# Reshaping a nanobody against a bacterial PAS fold-4 protein

The starting design is a nanobody of 120 residues that sits on its target, a bacterial PAS fold-4 domain-containing protein, mainly through a hydrophobic CDR3 loop. All complexes here are modeled, and all binding outcomes are predicted from them rather than measured.

Target sequence: MTNIEVTDDLRHHFHLFWDQFIFPVMLVHKSFTILDRNRAAEAIGCTPGTRCIDMGEKKQHRGCLASKALREQTSKRSVEFVPEVGRVIDSYWIPLEGYPEFYVHFAIDLTEYAADRFFPGERPKVDANCSACII

Starting nanobody: EVQLVESGGGVVQPGGSLRLSCAASGFTDNYDNYYWYRQAAGIERELIARILNGGIKGYVDSVKGRFTISRDNSENTMYLQMNSLRAEDTGLYYCAKPLWLPSGPLILIWGQGTLVTVSS

The two are predicted to dock like this:
Amino acid sequence: MTNIEVTDDLRHHFHLFWDQFIFPVMLVHKSFTILDRNRAAEAIGCTPGTRCIDMGEKKQHRGCLASKALREQTSKRSVEFVPEVGRVIDSYWIPLEGYPEFYVHFAIDLTEYAADRFFPGERPKVDANCSACII
Amino acid sequence: EVQLVESGGGVVQPGGSLRLSCAASGFTDNYDNYYWYRQAAGIERELIARILNGGIKGYVDSVKGRFTISRDNSENTMYLQMNSLRAEDTGLYYCAKPLWLPSGPLILIWGQGTLVTVSS
């Protein structure tokens, strides 16, 4: 059983910077345990203490850059069509200075804005104002 | 591919009732939260009802007592029963559902919307 400690100071700063961000954001350990989440993620039921792999598909973290971000201690970004969901997803893994086993993680659905080359077939129709979905 | 499809919108007189459906397909996670939003012309989309894991329901004050959210997990379908409809309930009604991506993050998936018009 993994005992992962998050200081009160780290929690405070995470919420200070991310609670006004309109998309769901998670604070995640290298073990993929969710340590905390911003207001947008809380509003749609994100629960700390669970692991991403236990919440999603059976496949391992396909397309996940967390290990690379943490190993290199540099932010990573991926923009790709995700066949499992049929959407173009802009994903971020942001390591935290001073906390080498932690990263900030979120994604943005850019399907309606993405260039046609991202789609293997005909682009699906999506709502142009979806960025307001949480608010 | 994940998809949400709303249905059941239409034209109804004040005081009338409608039942909206939201059919979900392609979701393979165990995250079964559902949300109804509505959008009147010229106004930002607003959350009006939610049903969370374990059947916990929530409503905004303007619809409480008139609208009832429910879920049929065997059909992967969520419903919104709307009673005592008023002119101010006119708008596009969207269902939304959270999705955990294979790469780890959580996003919100939307349907296309179904139009409800309340007029005499």
């Amino acid at each position: 059983m993994t005992n992962i400690e998050v200081t009160d100071d780290l929690r405070h700063h995470f919420h200070l910077f991310w609670d006004q961000f309109i998309f769901p954001v998670m604070l995640v350990h290298k073990s993929f345990t969710i340590l905390d989440r911003n207001r947008a993620a809380e509003a749609i039921g994100c629960t700390p203490g669970t692991r991403c792999i236990d919440m999603g598909e059976k496949k391992q973290h396909r397309g996940c850059l967390a290990s690379k971000a943490l190993r290199e201690q540099t932010s990573k970004r991926s923009v790709e069509f995700v066949p499992e969901v049929g959407r173009v997803i802009d994903s971020y893994w942001i390591p935290l200075e001073g906390y080498p086993e932690f990263y900030v993680h979120f994604a943005i659905d850019l399907t309606e804005y993405a260039a046609d080359r991202f789609f293997p077939g005909e682009r699906p129709k999506v709502d142009a104002n979806c960025s307001a979905c949480i608010i | 591919e994940v998809q949400l499809v709303e249905s059941g919108g239409g034209v109804v007189q004040p005081g009338g009732s409608l039942r909206l459906s939201c059919a979900a397909s392609g979701f393979t996670d165990n995250y079964d939260n559902y949300y109804w939003y509505r959008q009147a012309a010229g106004i930002e989309r607003e959350l009006i009802a939610r049903i969370l894991n374990g059947g916990i329901k929530g409503y905004v004050d303007s619809v409480k007592g008139r609208f009832t959210i429910s879920r049929d997990n065997s059909e992967n379908t969520m419903y919104l029963q709307m009673n005592s409809l008023r002119a101010e309930d006119t708008g596009l009604y969207y269902c939304a559902k959270p999705l955990w991506l294979p790469s780890g993050p959580l996003i919100l998936i939307w349907g296309q919307g179904t139009l409800v018009t309340v007029s005499s």

Numbering is sequential along each chain and follows no antibody scheme. In CDR3, Trp100 lies against the target's Met26, Ile34, Cys46, Cys52 and Met55, while Leu101 meets the target's Val85 and Ile89. The binder's Tyr35, Pro98, Leu106 and Leu108 gather around the target's Ile44. Each mutant is made from, and compared with, the best design so far, called the template.

## Leucine 108 to valine

Q: What happens when this CDR3 leucine is shortened?

A: The mutant ranks about level, so the template stays. Val108 still meets the target's Ile44 and adds Pro24, suggesting that a smaller hydrophobic side chain suffices.

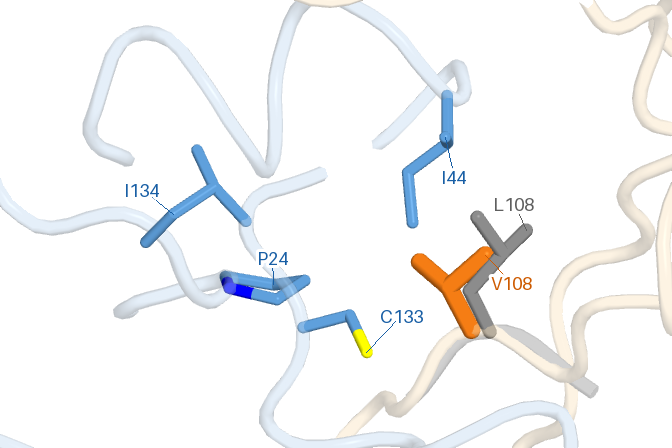
Leucine 108 to valine, with the old side chain gray, the new one orange, and the target's Pro24, Ile44, Cys133 and Ile134 blue. Throughout, dashed lines are the polar contacts of just the one model drawn; the description keeps to bonds found in a majority of the models.

## Leucine 106 to valine

Q: How does the same swap fare two residues earlier?

A: Predicted binding is essentially unchanged, and the swap is not kept. Val106 holds the target's Ile44 and trades Cys46 for Pro24. The binder's Arg50 gains a hydrogen bond to the target, while Val2 and Tyr31 lose hydrogen bonding, so the changes may cancel.

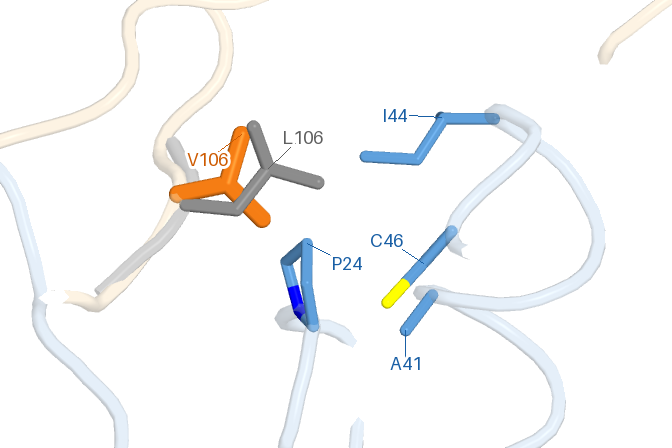
Leucine 106 to valine beside the target's Pro24, Ala41, Ile44 and Cys46.

## Tyrosine 35 to glutamate, tryptophan 100 to tyrosine, proline 102 to aspartate

Q: What do two acids and a smaller aromatic ring do?

A: The mutant ranks far lower and has no reliable placement on the target. The original residues all make packing contacts, so lost hydrophobic fit is plausible, but no single swap can be blamed.

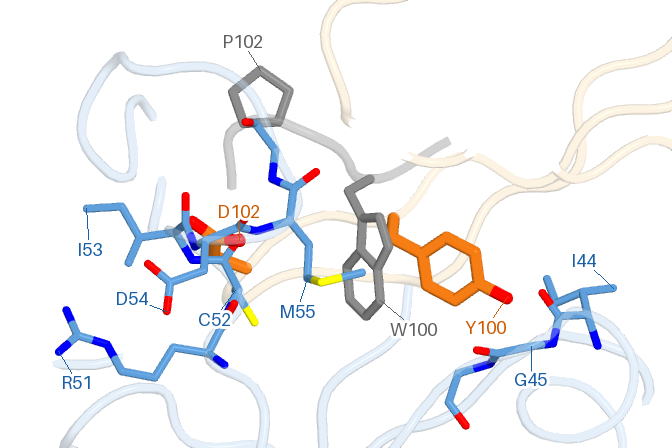
Tryptophan 100 to tyrosine and proline 102 to aspartate, overlaid on the template's pose near the target's Cys46, Cys52 and Met55.

## Leucine 101 to aspartate

Q: Suppose this CDR3 leucine alone becomes an acid?

A: The result is a much poorer predicted binder, with no convincing docked arrangement. Leu101 rests on the target's Val85 and Ile89, which probably cannot compensate a carboxylate for leaving water.

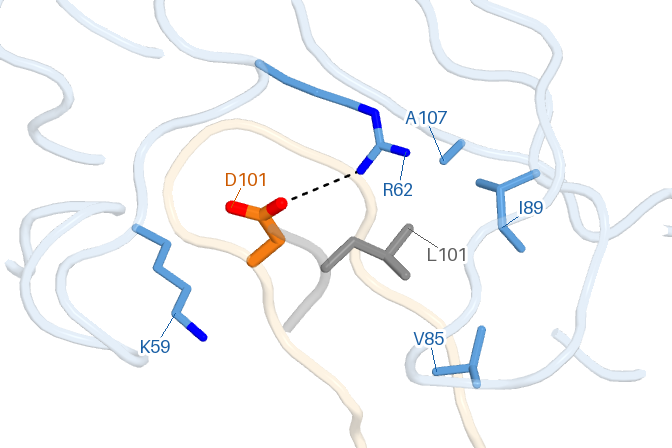
Leucine 101 to aspartate near the target's Val85, Ile89 and Ala107.

## Glycine 104 to glutamate

Q: What follows when the CDR3 glycine acquires a charged side chain?

A: The mutant underperforms in silico, and its pose is uncertain. Gly104 only grazes the target's Met26, Cys52, His61 and His105. The loop may need glycine's small size or flexibility, or the site may disfavor an acid.

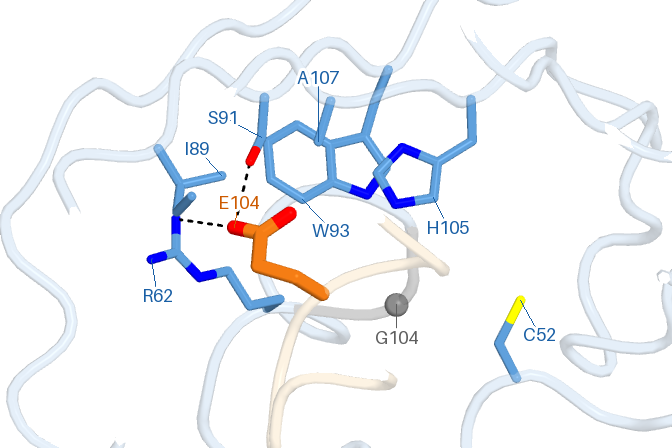
Glycine 104 to glutamate near the target's Cys52, Trp93 and His105.

## Aspartate 29 to isoleucine, leucine 99 to aspartate, glycine 104 to glutamate

Q: How does that glutamate fare alongside swaps in CDR1 and CDR3?

A: This combination ranks far lower, without a dependable pose. In the template, Asp29 touches the target's Gly56, and Leu99 its Val85. A charge facing that valine could add to the glutamate's cost, though the effects are not separated.

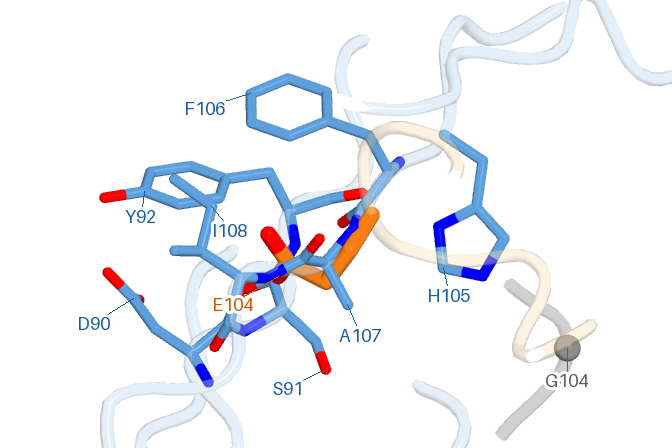
Glycine 104 to glutamate, overlaid on the template's pose near the target's Ser91, His105 and Ala107.

## Tyrosine 35 to alanine

Q: What comes of removing this CDR1 ring?

A: The mutant ranks higher and becomes the template. Tyr35 lies against the target's Ile44 and hydrogen bonds to its backbone, whereas Ala35 makes no lasting contact. However, Arg50 in CDR2 now bonds to the backbone of the target's Glu42 and Ala43. Arginine suits the exposed carbonyls near a helix end, which may account for the gain.

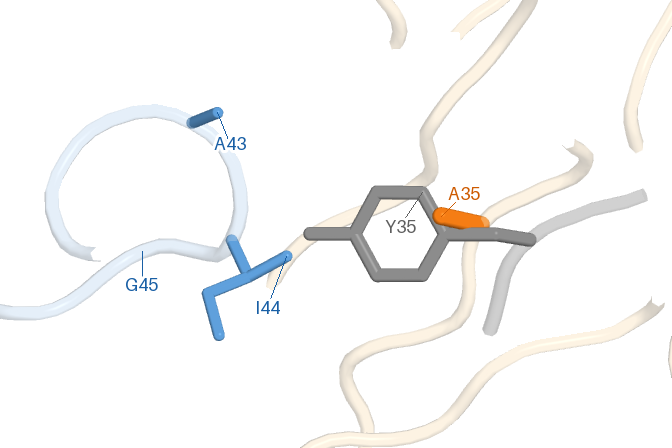
Tyrosine 35 to alanine beside the target's Ala43, Ile44 and Gly45.

## Leucine 108 to phenylalanine

Q: With Ala35 in place, what does a ring do at position 108?

A: It makes a poorer predicted binder. Phe108 keeps the target's Ile44 and adds Pro24 and Ala40, so lost contact does not explain the drop. Since valine is tolerated, the ring may be too bulky.

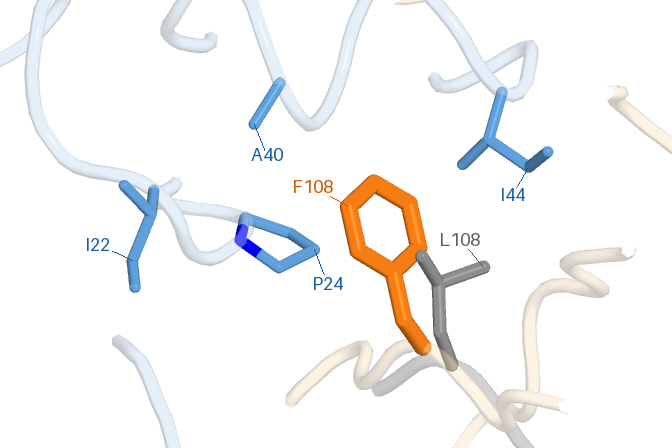
Leucine 108 to phenylalanine among the target's Ile22, Pro24, Ala40 and Ile44.

## Proline 98 to leucine, leucine 101 to valine, isoleucine 109 to phenylalanine

Q: What if three CDR3 residues change shape but stay hydrophobic?

A: The mutant underperforms badly in silico and cannot be placed with confidence. The original residues meet the target's Ile44, Ile89 and Arg87, respectively. Shape evidently matters too, although which swap does the damage is unknown.

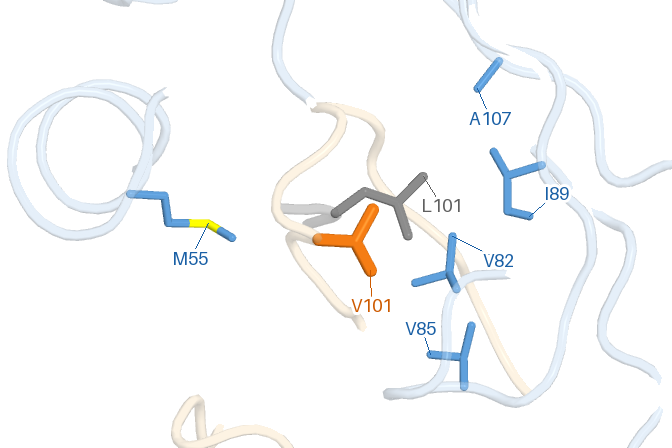
Leucine 101 to valine near the target's Val82, Val85 and Ile89.

## Proline 102 to lysine

Q: How does a lysine fare beside the target's Glu84?

A: It ranks lower. Pro102 touches the target's Val82 and Glu84, while Lys102 keeps only Glu84, with no salt bridge seen. The binder's Ser103 also leaves the target's Trp93, hinting that proline helps set the loop's shape.

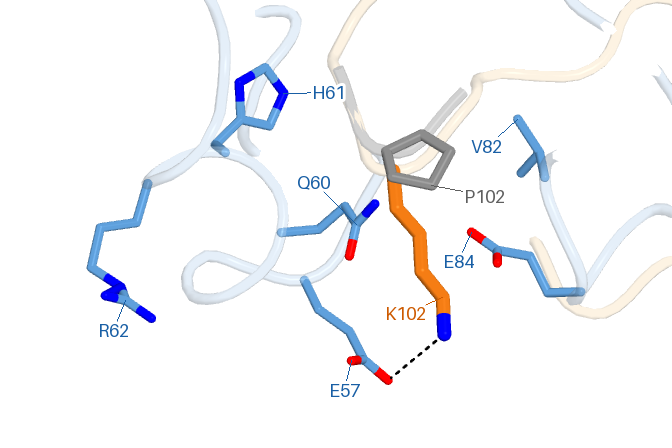
Proline 102 to lysine near the target's Gln60, Val82 and Glu84.

## Arginine 50 to tyrosine

Q: What happens when this CDR2 arginine turns aromatic?

A: Predicted binding falls sharply, and no trustworthy pose emerges. Tyrosine probably cannot reproduce arginine's hydrogen bonds to the target backbone at Glu42 and Ala43.

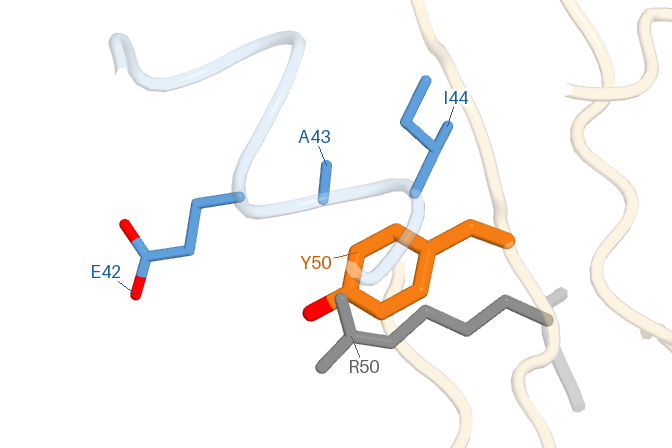
Arginine 50 to tyrosine beside the target's Glu42, Ala43 and Ile44.

## Glycine 104 to aspartate

Q: What about a shorter acid at position 104?

A: This mutant ranks far below the template. The pose shifts, leaving Asp104 only brushing the target's Arg62, Ile89 and Ser91. The binder's Tyr31 and Arg50 lose their bonds to the target's Gly45 and Glu42, respectively. As with glutamate, size, charge or backbone strain could be responsible.

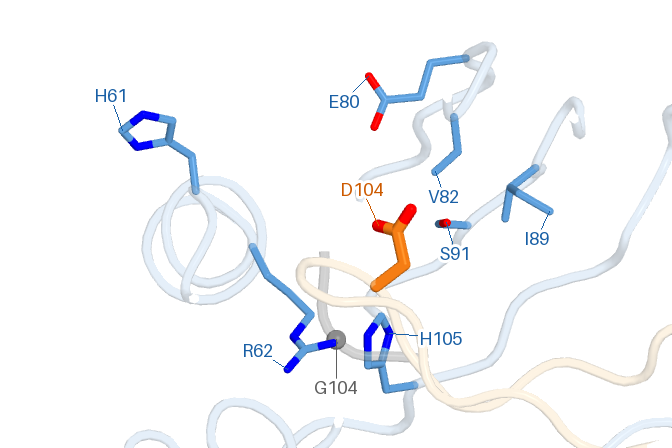
Glycine 104 to aspartate near the target's Arg62, Ile89 and Ser91.

## Aspartate 29 to phenylalanine, asparagine 33 to valine, proline 102 to alanine

Q: What does a greasier CDR1 do together with an alanine in CDR3?

A: The trio underperforms in silico. Position 29 has no stable contact before or after. Val33 touches the target's Ile44 but lacks Asn33's hydrogen bond to it. Ala102 bonds through its backbone to the target's Glu84 but gives up Val82. Either loss could contribute.

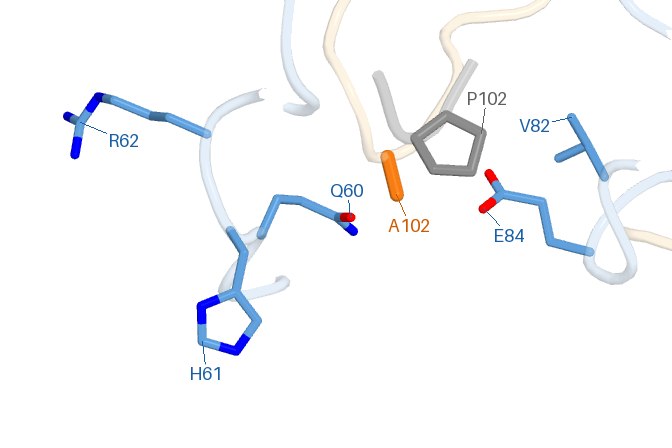
Proline 102 to alanine near the target's Arg62, Val82 and Glu84.

## Tyrosine 31 to valine

Q: Suppose this CDR1 tyrosine becomes small and branched?

A: The mutant is a better predicted binder, and Val31 joins Ala35 in the template. Tyr31's hydrogen bond to the target's Gly45 and its contact with Met55 disappear, and valine makes no steady replacement. The binder's Leu106 gains the target's Ala41, but the contacts do not clearly explain the improvement.

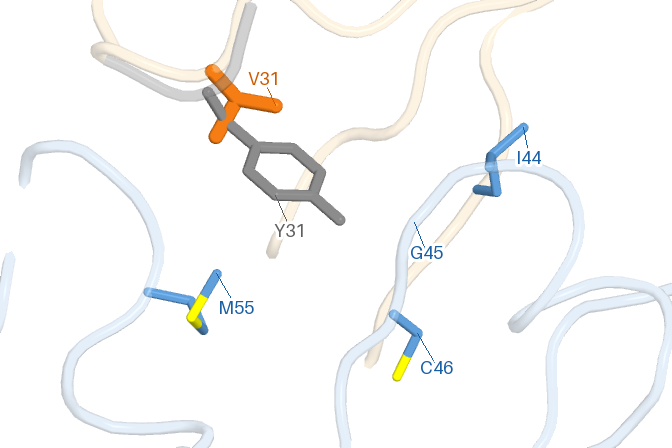
Tyrosine 31 to valine near the target's Ile44, Gly45, Cys46 and Met55.

## Proline 102 to lysine, with Val31 present

Q: How does this lysine behave in the updated template?

A: Again it ranks lower. Lys102 reaches the target's Gln60 and keeps Glu84 but loses Val82, which supports a role for the compact proline ring in this pose.

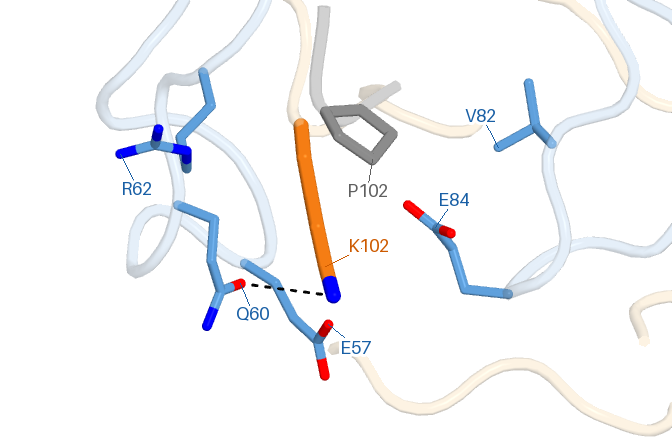
Proline 102 to lysine near the target's Glu57, Gln60, Val82 and Glu84.

## Alanine 35 to tyrosine, proline 105 to alanine, leucine 106 to valine

Q: What happens when Tyr35 returns and two CDR3 residues shrink?

A: The mutant outperforms the template in silico, and all three swaps are kept. In a shifted pose, Tyr35 again lies against the target's Ile44 and bonds to its backbone. Ala105 retains proline's contacts with the target's His105, Phe106 and Ala107. Val106 keeps the target's Pro24 and Ile44, exchanging Ala41 and Cys46 for Met26. The binder's Ser103 gains hydrogen bonds to the target's His105, while its Leu52 and Pro98 leave the target's Ile44. A less constrained loop may settle better against the target's strand, but no swap can be credited alone.

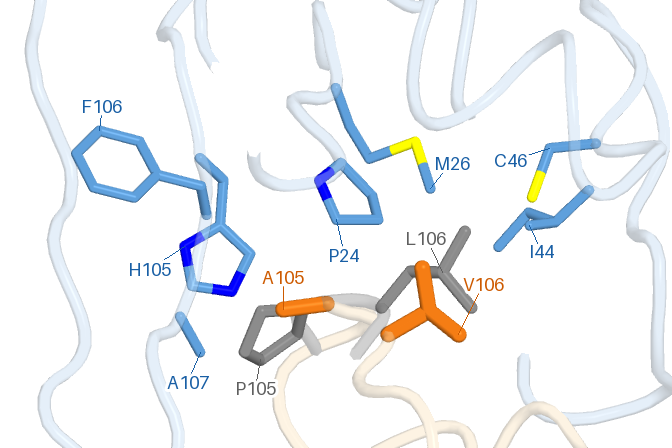
Leucine 106 to valine and proline 105 to alanine near the target's Pro24, Met26, Ile44, His105 and Phe106.

## The resulting design

This last mutant is the best overall. It differs from the start by tyrosine 31 to valine, proline 105 to alanine and leucine 106 to valine. It ranks far higher than the start, and its predicted interface is moderately confident.

Final nanobody: EVQLVESGGGVVQPGGSLRLSCAASGFTDNVDNYYWYRQAAGIERELIARILNGGIKGYVDSVKGRFTISRDNSENTMYLQMNSLRAEDTGLYYCAKPLWLPSGAVILIWGQGTLVTVSS

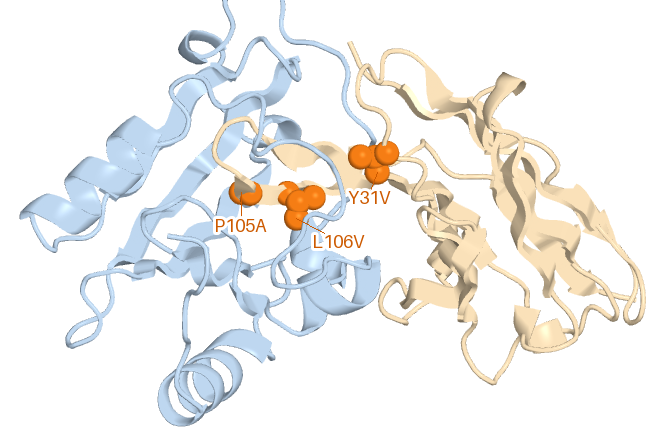
The final complex, with the target pale blue, the binder pale orange, and side chains that differ from the start as orange spheres.

## What this target wants

The predictions favor a largely hydrophobic CDR3. Trp100 covers the target's patch around Met26, Cys46 and Met55, and Leu99 and Leu101 meet the target's Val85. Modest aliphatic side chains at binder positions 106 and 108 suit the target's Ile44, while Ser103, Ala105 and Ile107 follow the target's strand from His105 to Asp109.

They also favor hydrogen bond donors facing the target backbone from Glu42 to Ile44, supplied by the binder's Arg50, Asn33 and Tyr35. Position 35 depends on context: alanine helps in the starting design, yet the final one holds both tyrosine and the Arg50 bonds. At position 31, valine is preferred to tyrosine.

The predictions argue against acids at binder positions 101 and 104, tyrosine at 50, phenylalanine at 108 and lysine in place of Pro102. Added contacts alone do not make a better predicted binder.